The target is the NYN domain-containing protein, from Archaea, and the binder is a 65-residue minibinder.

Target sequence: MERVIVFIDNSNIFKGFRKYNIKADYEKLKNFIVRSRELEAIFLYEGAVYPMSPEKKKWYKELTIRSGYIIRTSFDKIASNVATEKKVDINIAIDIISLAYENAYDTAVLLSGDGDFVPVVKKVKELNKNMEIWAFRYSLANTLKDELNPKNLFYLDDILNKIEIS

Starting binder sequence: MFVVIYEIEPGVFDIEVRVDEDNLEEEFPRVPAKRMLEIIKELMEKYKDDEDFFIEIITEEEEEQ

Backbone model:
């Protein structure tokens, strides 16, 4: 059975959900992406400000307990959107590549349209692993699109009604 | 019960399982990423009935000089 690990660039994806005025159910999102494959892990990446608000902590607890999300945050004592955002992308890249070397997956599923991930896609292929991308059309970099076989590219725009909170 | 995980080198993690800030229940020092995932799966099953169970991997920004 195909082993998958899901890596969610949440700031990238959340902007798309807001653009389309959708409140996403992250359990439904997980299930739709994973389908019948074997989920080894699902990561949610975002920048964090500490101390964490009670609302944010409750949301992370629910994601962990209900859906098995592993929350990975980047922390900056001086809140800086630029620095925090850079650390998030670096953490995603490190995890994808480290886990590929450790043979932890057959397919990496990345939720992001950010073109900065082109070198990561190339490296995963060099390591004989599959890369699958889910992204919104409006934010999908052409360079990232060009790096992928169309069979490995999926559009979140097309499933909004399937993953919306009731 | 909560779990805090620190990446101490790229792809190498310290895992702390805590009752609270002062009480460490268990730790797994210097584990590679795949082993960390195995441990996380075990901890999620062990504490599945704990309404306060929380796992977070934190990348701390350190003062460079």
């Amino acid at each position: 059975m195909e082993r998958v690990i899901v890596f969610i660039d949440n700031s990238n994806i959340f902007k798309g959900f807001r653009k389309y005025n959708i409140k996403a159910d992250y359990e439904k999102l997980k299930n739709f992406i994973v389908r019948s494959r074997e989920l080894e892990a699902i990561f949610l990446y975002e920048g964090a400000v500490y101390p964490m608000s009670p609302e944010k902590k409750k949301w992370y607890k629910e994601l962990t307990i209900r859906s098995g999300y592993i929350i990975r945050t980047s922390f900056d004592k001086i809140a800086s959107n630029v620095a925090t955002e850079k650390k998030v992308d670096i953490n995603i890249a490190i995890d994808i590549i480290s886990l590929a070397y450790e043979n932890a997956y057959d397919t990496a599923v990345l939720l992001s349209g950010d073109g900065d991930f082109v070198p990561v896609v190339k490296k995963v292929k060099e390591l004989n692993k599959n890369m699958e991308i889910w992204a919104f059309r409006y934010s999908l970099a052409n360079t990232l699109k060009d790096e992928l076989n169309p069979k490995n590219l999926f559009y979140l725009d097309d499933i909004l009604n399937k993953i919306e909170i009731s | 019960m909560f779990v805090v995980i620190y990446e101490i080198e790229p792809g190498v993690f310290d895992i702390e399982v805590r009752v609270d800030e002062d009480n460490l229940e268990e730790e797994f020092p210097r584990v590679p990423a795949k082993r960390m995932l195995e441990i996380i799966k075990e901890l999620m099953e062990k504490y599945k009935d704990d309404e306060d169970f929380f796992i977070e991997i934190i990348t701390e920004e350190e003062e460079e000089q």

Structures and effects alike were computed, not measured: each effect came from comparing how a structure prediction model rated the interface before and after a change.

The first design carried the substitution V3F in strand 1 of the binder, with the starting binder as the reference. V3 had no steady contact with the target. Seemingly, the V3F variant's predicted affinity for the target was lower than the reference's, so V3 was kept. F3 could not be placed with confidence. With no contact at this position before the change, the interface offers no explanation for the drop.

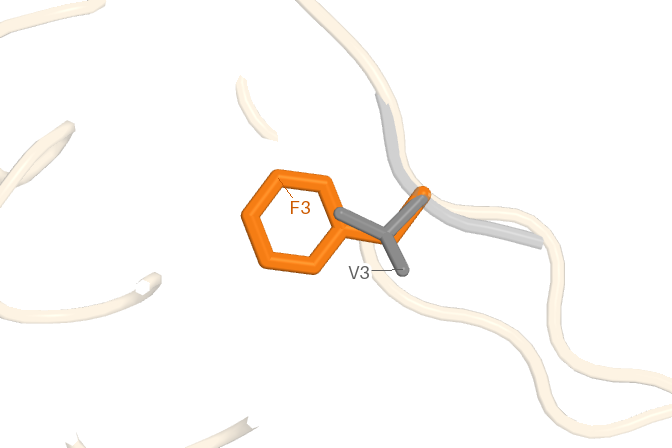
Close-up of V3F, with the old side chain in gray and the new one in orange; no target residue, which would be blue, is close enough to be drawn. Dashes in these pictures mark polar contacts in a single prediction; only those that persist from model to model count as bonds in the text.

The next design tried G11R, in a binder loop. G11 only skimmed target residues I94, S98 and E102. Variant G11R was annotated as affinity-lowering by the prediction, and the reference did not change. The model gave no reliable position for R11. Glycine has no side chain, so a likely reason is that the long arginine needed more room than this close approach allowed.

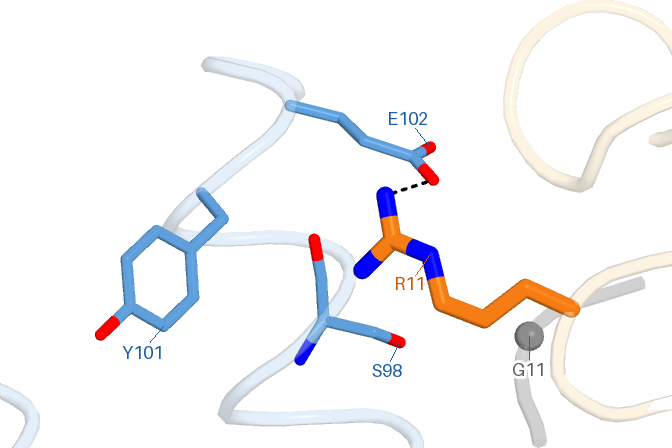
Close-up of G11R, with target residues S98, Y101 and E102.

Two substitutions came together in F13L/I55A. F13, in strand 2, lightly touched target R72 and D95, while I55, in strand 4, lightly touched T64 and I71. For F13L/I55A, the predicted target affinity versus the reference was far lower, and neither change was kept. Neither new side chain was placed reliably. Both substitutions trimmed apolar bulk, which may be the cause, but the pair does not show which one mattered more.

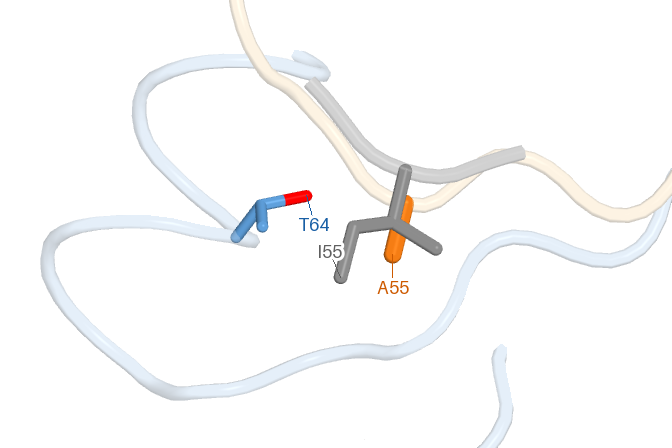
Close-up of I55A, with target residue T64.

E56K changed a strand 4 residue that hydrogen-bonded to target Y50 and T73 and also packed against T73. If E56K were engineered into this binder, the target would be expected to find it a much looser partner. E56 therefore stayed in the reference. No trustworthy contacts could be read for K56. The substitution replaced a negative charge with a positive one, and that reversal is a plausible cost here.

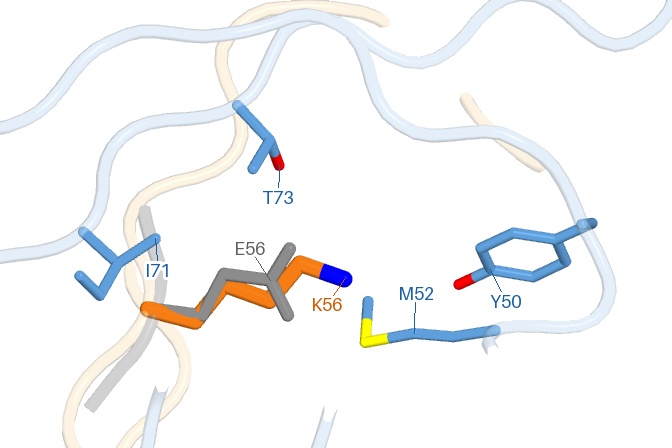
Close-up of E56K, with target residues Y50, M52, I71 and T73.

T59S was a smaller change in the same strand. T59 hydrogen-bonded to target R72 and N91, and its backbone paired with T73 and F75. Checked in silico, T59S looked like a wash, and the reference kept its threonine. S59 held the hydrogen bond to N91 and the backbone pairing with T73, but lost the bond to R72 and the pairing with F75. Nearby, E61 lost its backbone bond to F75 and its packing on D76 and K87. Serine retains the hydroxyl group, which may be why the predicted affinity held despite these losses.

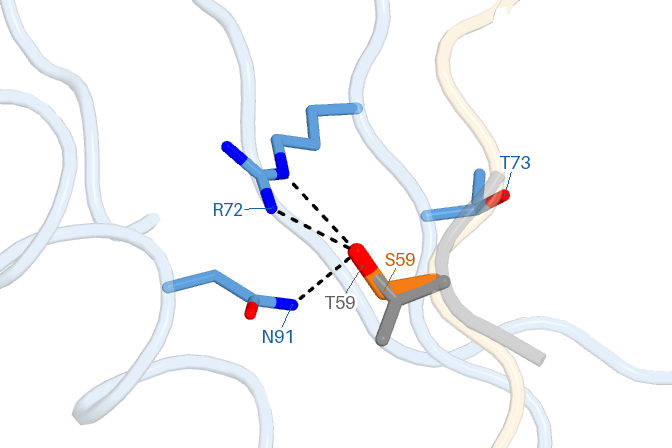
Close-up of T59S, with target residues R72, T73 and N91.

K34E/M44Y altered two positions in helix 1. K34 packed on target E102 and A104, made a backbone hydrogen bond to E102, and sat near the like charge of R3. M44 packed on G68. Seemingly, the K34E/M44Y variant's predicted affinity was far lower than the reference's, and both original residues remained. Neither replacement had a dependable pose. The glutamate might have suited R3, but it also brought a negative charge up to E102, a possible cause that the accompanying M44Y leaves unproven.

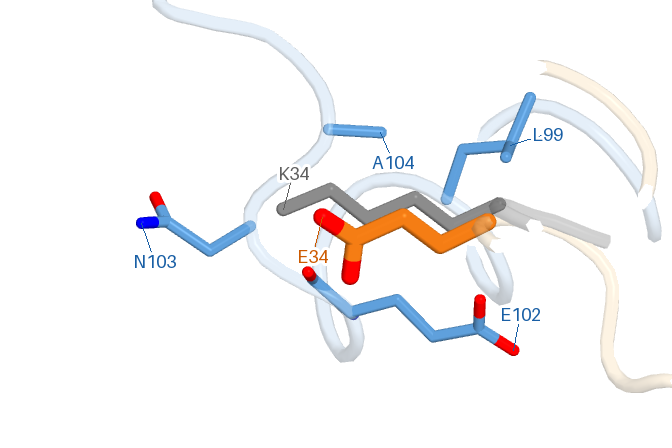
Close-up of K34E, with target residues L99, E102, N103 and A104.

F53G/F54L changed two neighboring aromatics. F53, in a loop, packed on target T64, and F54, at the start of strand 4, packed on K61. Variant F53G/F54L was annotated as affinity-lowering in the computation, leaving the reference as before. The new residues' contacts were too uncertain to read. Each substitution removed an aromatic ring, so lost contact surface is a reasonable explanation, though the two effects cannot be separated.

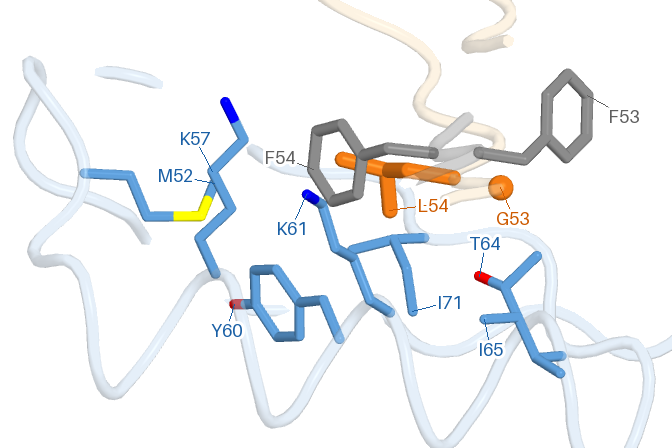
Close-up of F53G and F54L, with target residues M52, K57, Y60, K61, T64, I65 and I71.

K34Y/F53Y returned to two of these positions. In the reference, K34 still lay against target E102 and A104, close to R3, and F53 still packed on T64. For K34Y/F53Y, the predicted target affinity versus the reference was far lower, and the tyrosines were dropped. Neither could be located with confidence. K34Y gave up a positive charge beside E102, which may have contributed, but F53Y could also have played a part.

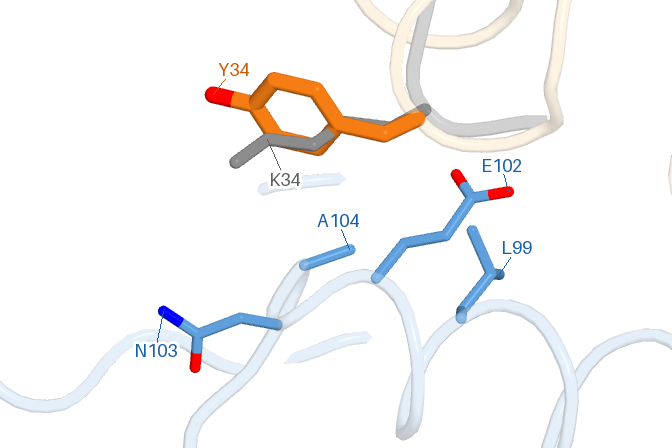
Close-up of K34Y, with target residues L99, E102, N103 and A104.

G11V/L37N paired the loop glycine with a helix 1 leucine. G11 skimmed target I94, S98 and E102, and L37 packed on A41, F43 and L99. If G11V/L37N were engineered into this binder, the target would be expected to find it a much looser partner, so the reference was unchanged. The prediction did not settle on contacts for V11 or N37. A polar asparagine facing three apolar residues is a likely problem, and added bulk at position 11 may be another.

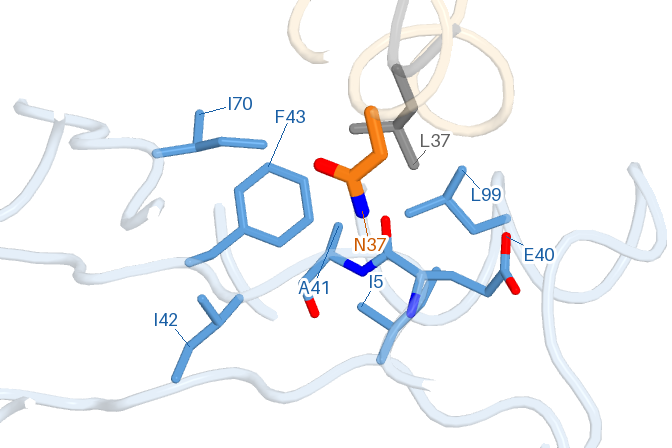
Close-up of L37N, with the variant laid onto the earlier design's pose and target residues I5, E40, A41, I42, F43, I70 and L99.

K41W replaced a helix 1 lysine that packed on target E40 and formed a salt bridge with it. Checked in silico, K41W looked like a binder downgrade, and K41 was retained. W41 had no well-defined position. Tryptophan carries no charge and cannot form that salt bridge, which is the simplest explanation for the lower prediction.

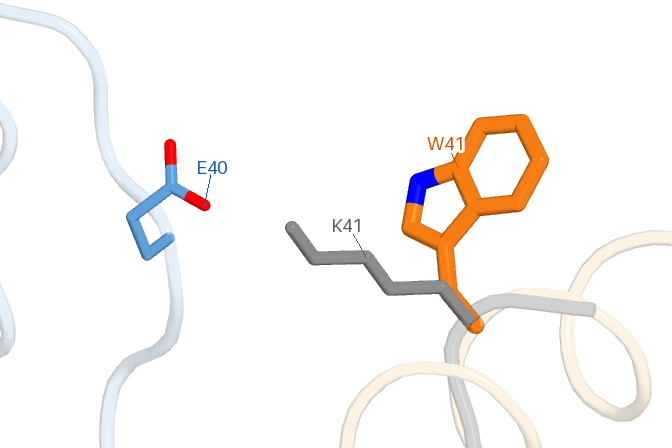
Close-up of K41W, with target residue E40.

L37E/E61D combined a second substitution at L37 with one in the loop after strand 4. L37 packed on target A41, F43 and L99. E61 packed on D76 and K87, made a backbone pair with F75, and sat near the like charge of D76. Seemingly, the L37E/E61D variant's predicted affinity was far lower than the reference's, and neither change was carried forward. The replacements lacked reliable poses. A charged glutamate in L37's apolar surroundings is the likelier burden, since E61D kept its charge and lost only a little length, but the pair does not prove it.

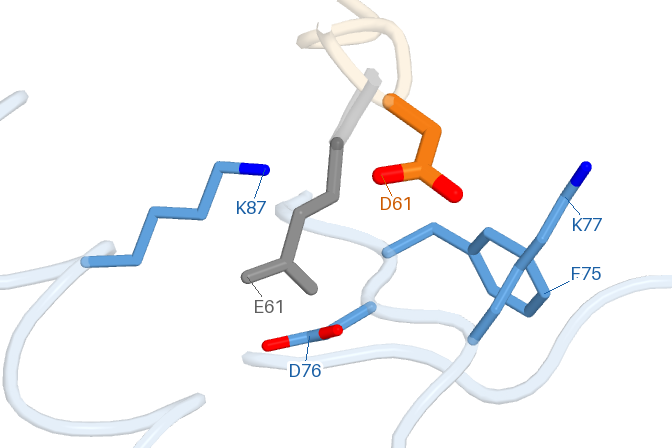
Close-up of E61D, with target residues F75, D76, K77 and K87.

E56Y/I58L changed two residues in strand 4. E56 hydrogen-bonded to target Y50 and T73 and packed on T73, while I58 lightly touched Y50, T73 and F75. Variant E56Y/I58L was annotated as affinity-lowering by the prediction, and the reference stood. Contacts for Y56 and L58 were not resolved. Tyrosine's large ring may have been hard to accommodate, but the leucine could equally be involved.

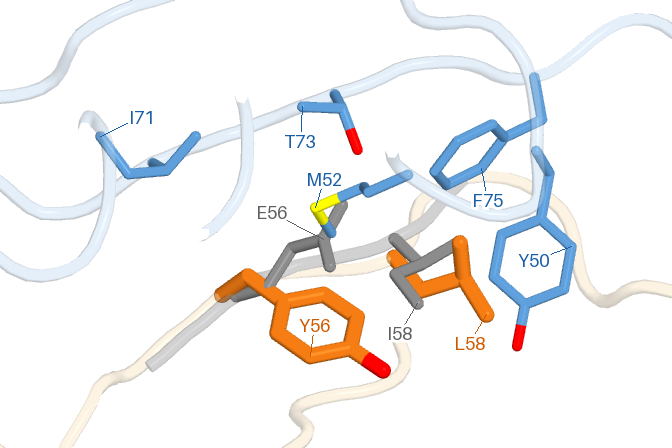
Close-up of E56Y and I58L, with target residues Y50, M52, I71, T73 and F75.

F13Q tested the strand 2 phenylalanine alone, where it made light contact with target R72 and D95. For F13Q, the predicted target affinity versus the reference was lower, so F13 remained. Q13 was not placed dependably. The substitution exchanged an aromatic ring for a polar amide, and loss of the ring is the probable reason.

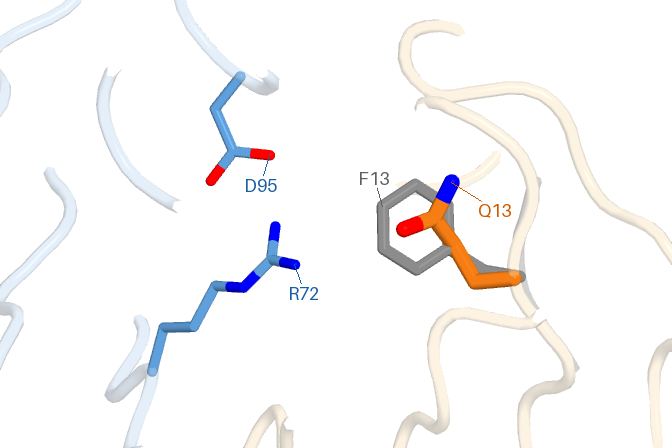
Close-up of F13Q, with target residues R72 and D95.

F2L/E56M joined a strand 1 substitution to another at position 56. F2 had no steady contact with the target, and E56 still made its hydrogen bonds to Y50 and T73 and packed on T73. If F2L/E56M were engineered into this binder, the target would be expected to find it a tighter partner. Both substitutions were carried forward in a new reference. M56 gave up the hydrogen bonds and packed on M52, Y60 and T73, while T59 gained packing on S74. L2 still touched nothing steadily. The apolar contacts of M56 are the more visible explanation, but a contribution from F2L cannot be excluded.

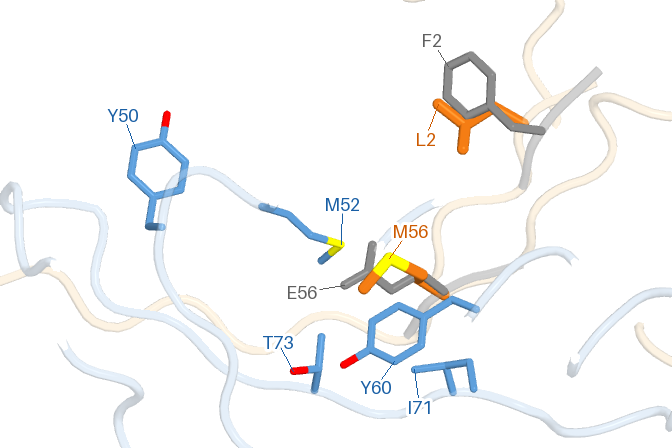
Close-up of E56M and F2L, with target residues Y50, M52, Y60, I71 and T73.

E60G, again in strand 4, removed a side chain that packed on target F75 and K77 and formed a salt bridge with K77. Checked in silico, E60G looked like a binder downgrade, and the F2L/E56M reference was kept. G60 only grazed F75. T59 gained a hydrogen bond to R72 but lost its packing on S74 and its backbone pairing with F75, and E61 lost its own pairing with F75. Loss of the charge opposite K77 probably contributed.

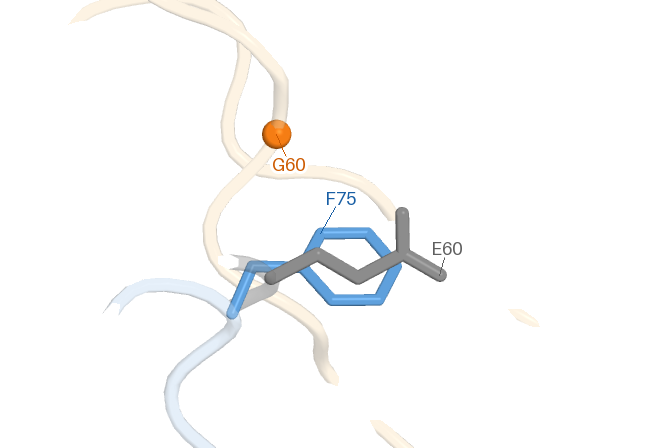
Close-up of E60G, with the old binder laid onto the new pose and target residue F75.

E7Y/M44N changed strand 1 and helix 1. E7 formed a salt bridge with target R72 while lying near the like charge of D95, and M44 packed on G68. Seemingly, the E7Y/M44N variant's predicted affinity was lower than the reference's, and E7 and M44 stayed. Y7 still packed on R72 but without the salt bridge, and N44 touched nothing steadily. P10 gained packing on I94 and T59 a hydrogen bond to R72, while F53 lost T64. The missing salt bridge is a likely factor, though M44N may have added to the loss.

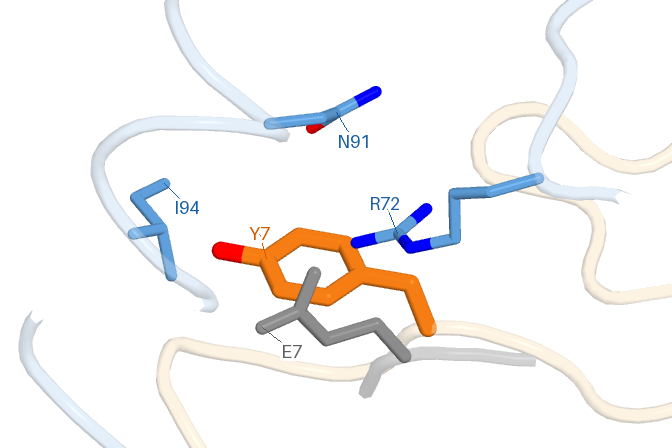
Close-up of E7Y, with target residues R72, N91 and I94.

M56I tested position 56 by itself. In the reference, M56 packed on target M52, Y60 and T73. Variant M56I was annotated as strongly affinity-enhancing in the computation, and I56 entered the reference. It packed on Y60, I71 and T73, giving up M52. Elsewhere, F13 now packed on R72, E51 made a backbone hydrogen bond to K61, and F54 reached K57, while M44 lost G68 and both F53 and I55 lost T64. A shorter apolar side chain probably suited this spot better, and here no second substitution shared the credit.

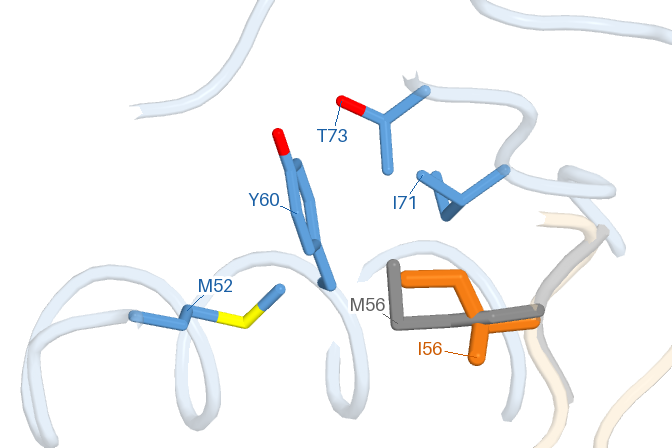
Close-up of M56I, with target residues M52, Y60, I71 and T73.

F13Y added only a hydroxyl group to the strand 2 phenylalanine, which packed on target R72 in the reference. For F13Y, the predicted target affinity versus the reference was far lower, so F13 was kept. Y13 made a hydrogen bond to D95 but no longer packed on R72. M44 regained G68 and F53 regained T64, while E51 lost its bond to K61. The added polarity may have drawn the ring away from R72, though these contacts do not fully explain so large a drop.

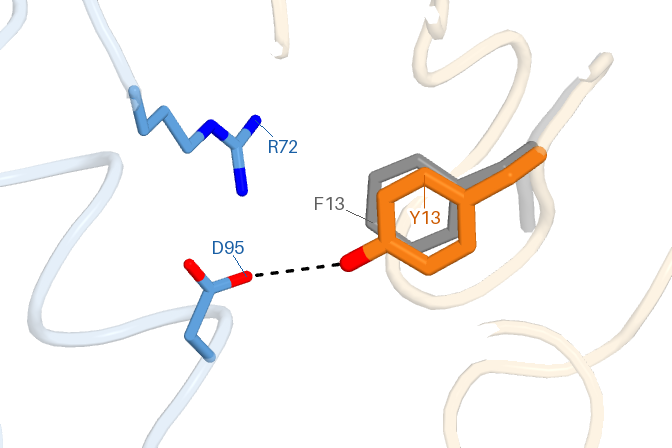
Close-up of F13Y, with target residues R72 and D95.

The best design overall was therefore the M56I design, which differs from the starting binder by F2L and E56I. Its predicted affinity was far higher than that of the start, and its interface was predicted with confidence.

Final binder sequence: MLVVIYEIEPGVFDIEVRVDEDNLEEEFPRVPAKRMLEIIKELMEKYKDDEDFFIIIITEEEEEQ

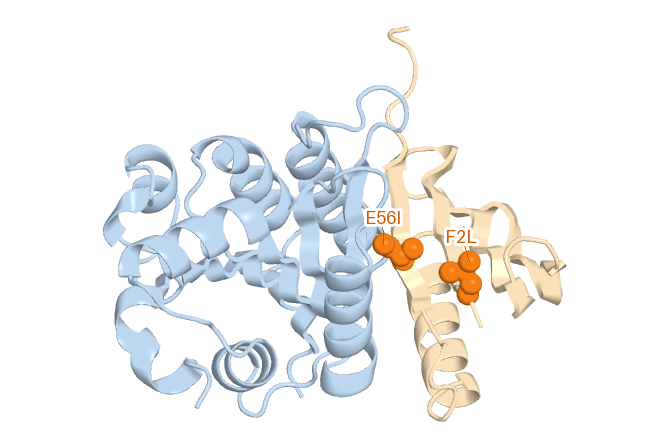
The whole final complex, with the target in pale blue, the binder in pale orange, and the side chains that differ from the start as orange spheres.

For this target, the predictions favor a compact apolar residue at binder position 56, against Y60, I71 and T73. Isoleucine did better than methionine, and lysine did badly. Tyrosine also lowered the prediction, though only alongside I58L. At position 13 they favor phenylalanine, which packs on R72: glutamine and tyrosine each lowered the prediction alone, as did leucine in a pair. L37 should probably stay apolar against A41, F43 and L99, since both designs with a polar or charged residue there fell far, although each carried a second change.

Charge matters around this core. K41 opposite E40 and E60 opposite K77 are each supported by a single substitution. E7 opposite R72 and K34 beside E102 also look worth keeping, but were tested only in pairs. Position 59 tolerated serine, which keeps threonine's hydroxyl. F53 and F54 are best left aromatic, with the caution that their changes were never separated.

The predictions advise against adding bulk at G11, placing polar or charged groups at position 37, and removing the charged partners of E40 or K77. They also advise against assuming that a residue without target contacts is free to change: V3F lowered the prediction with no contact to explain it.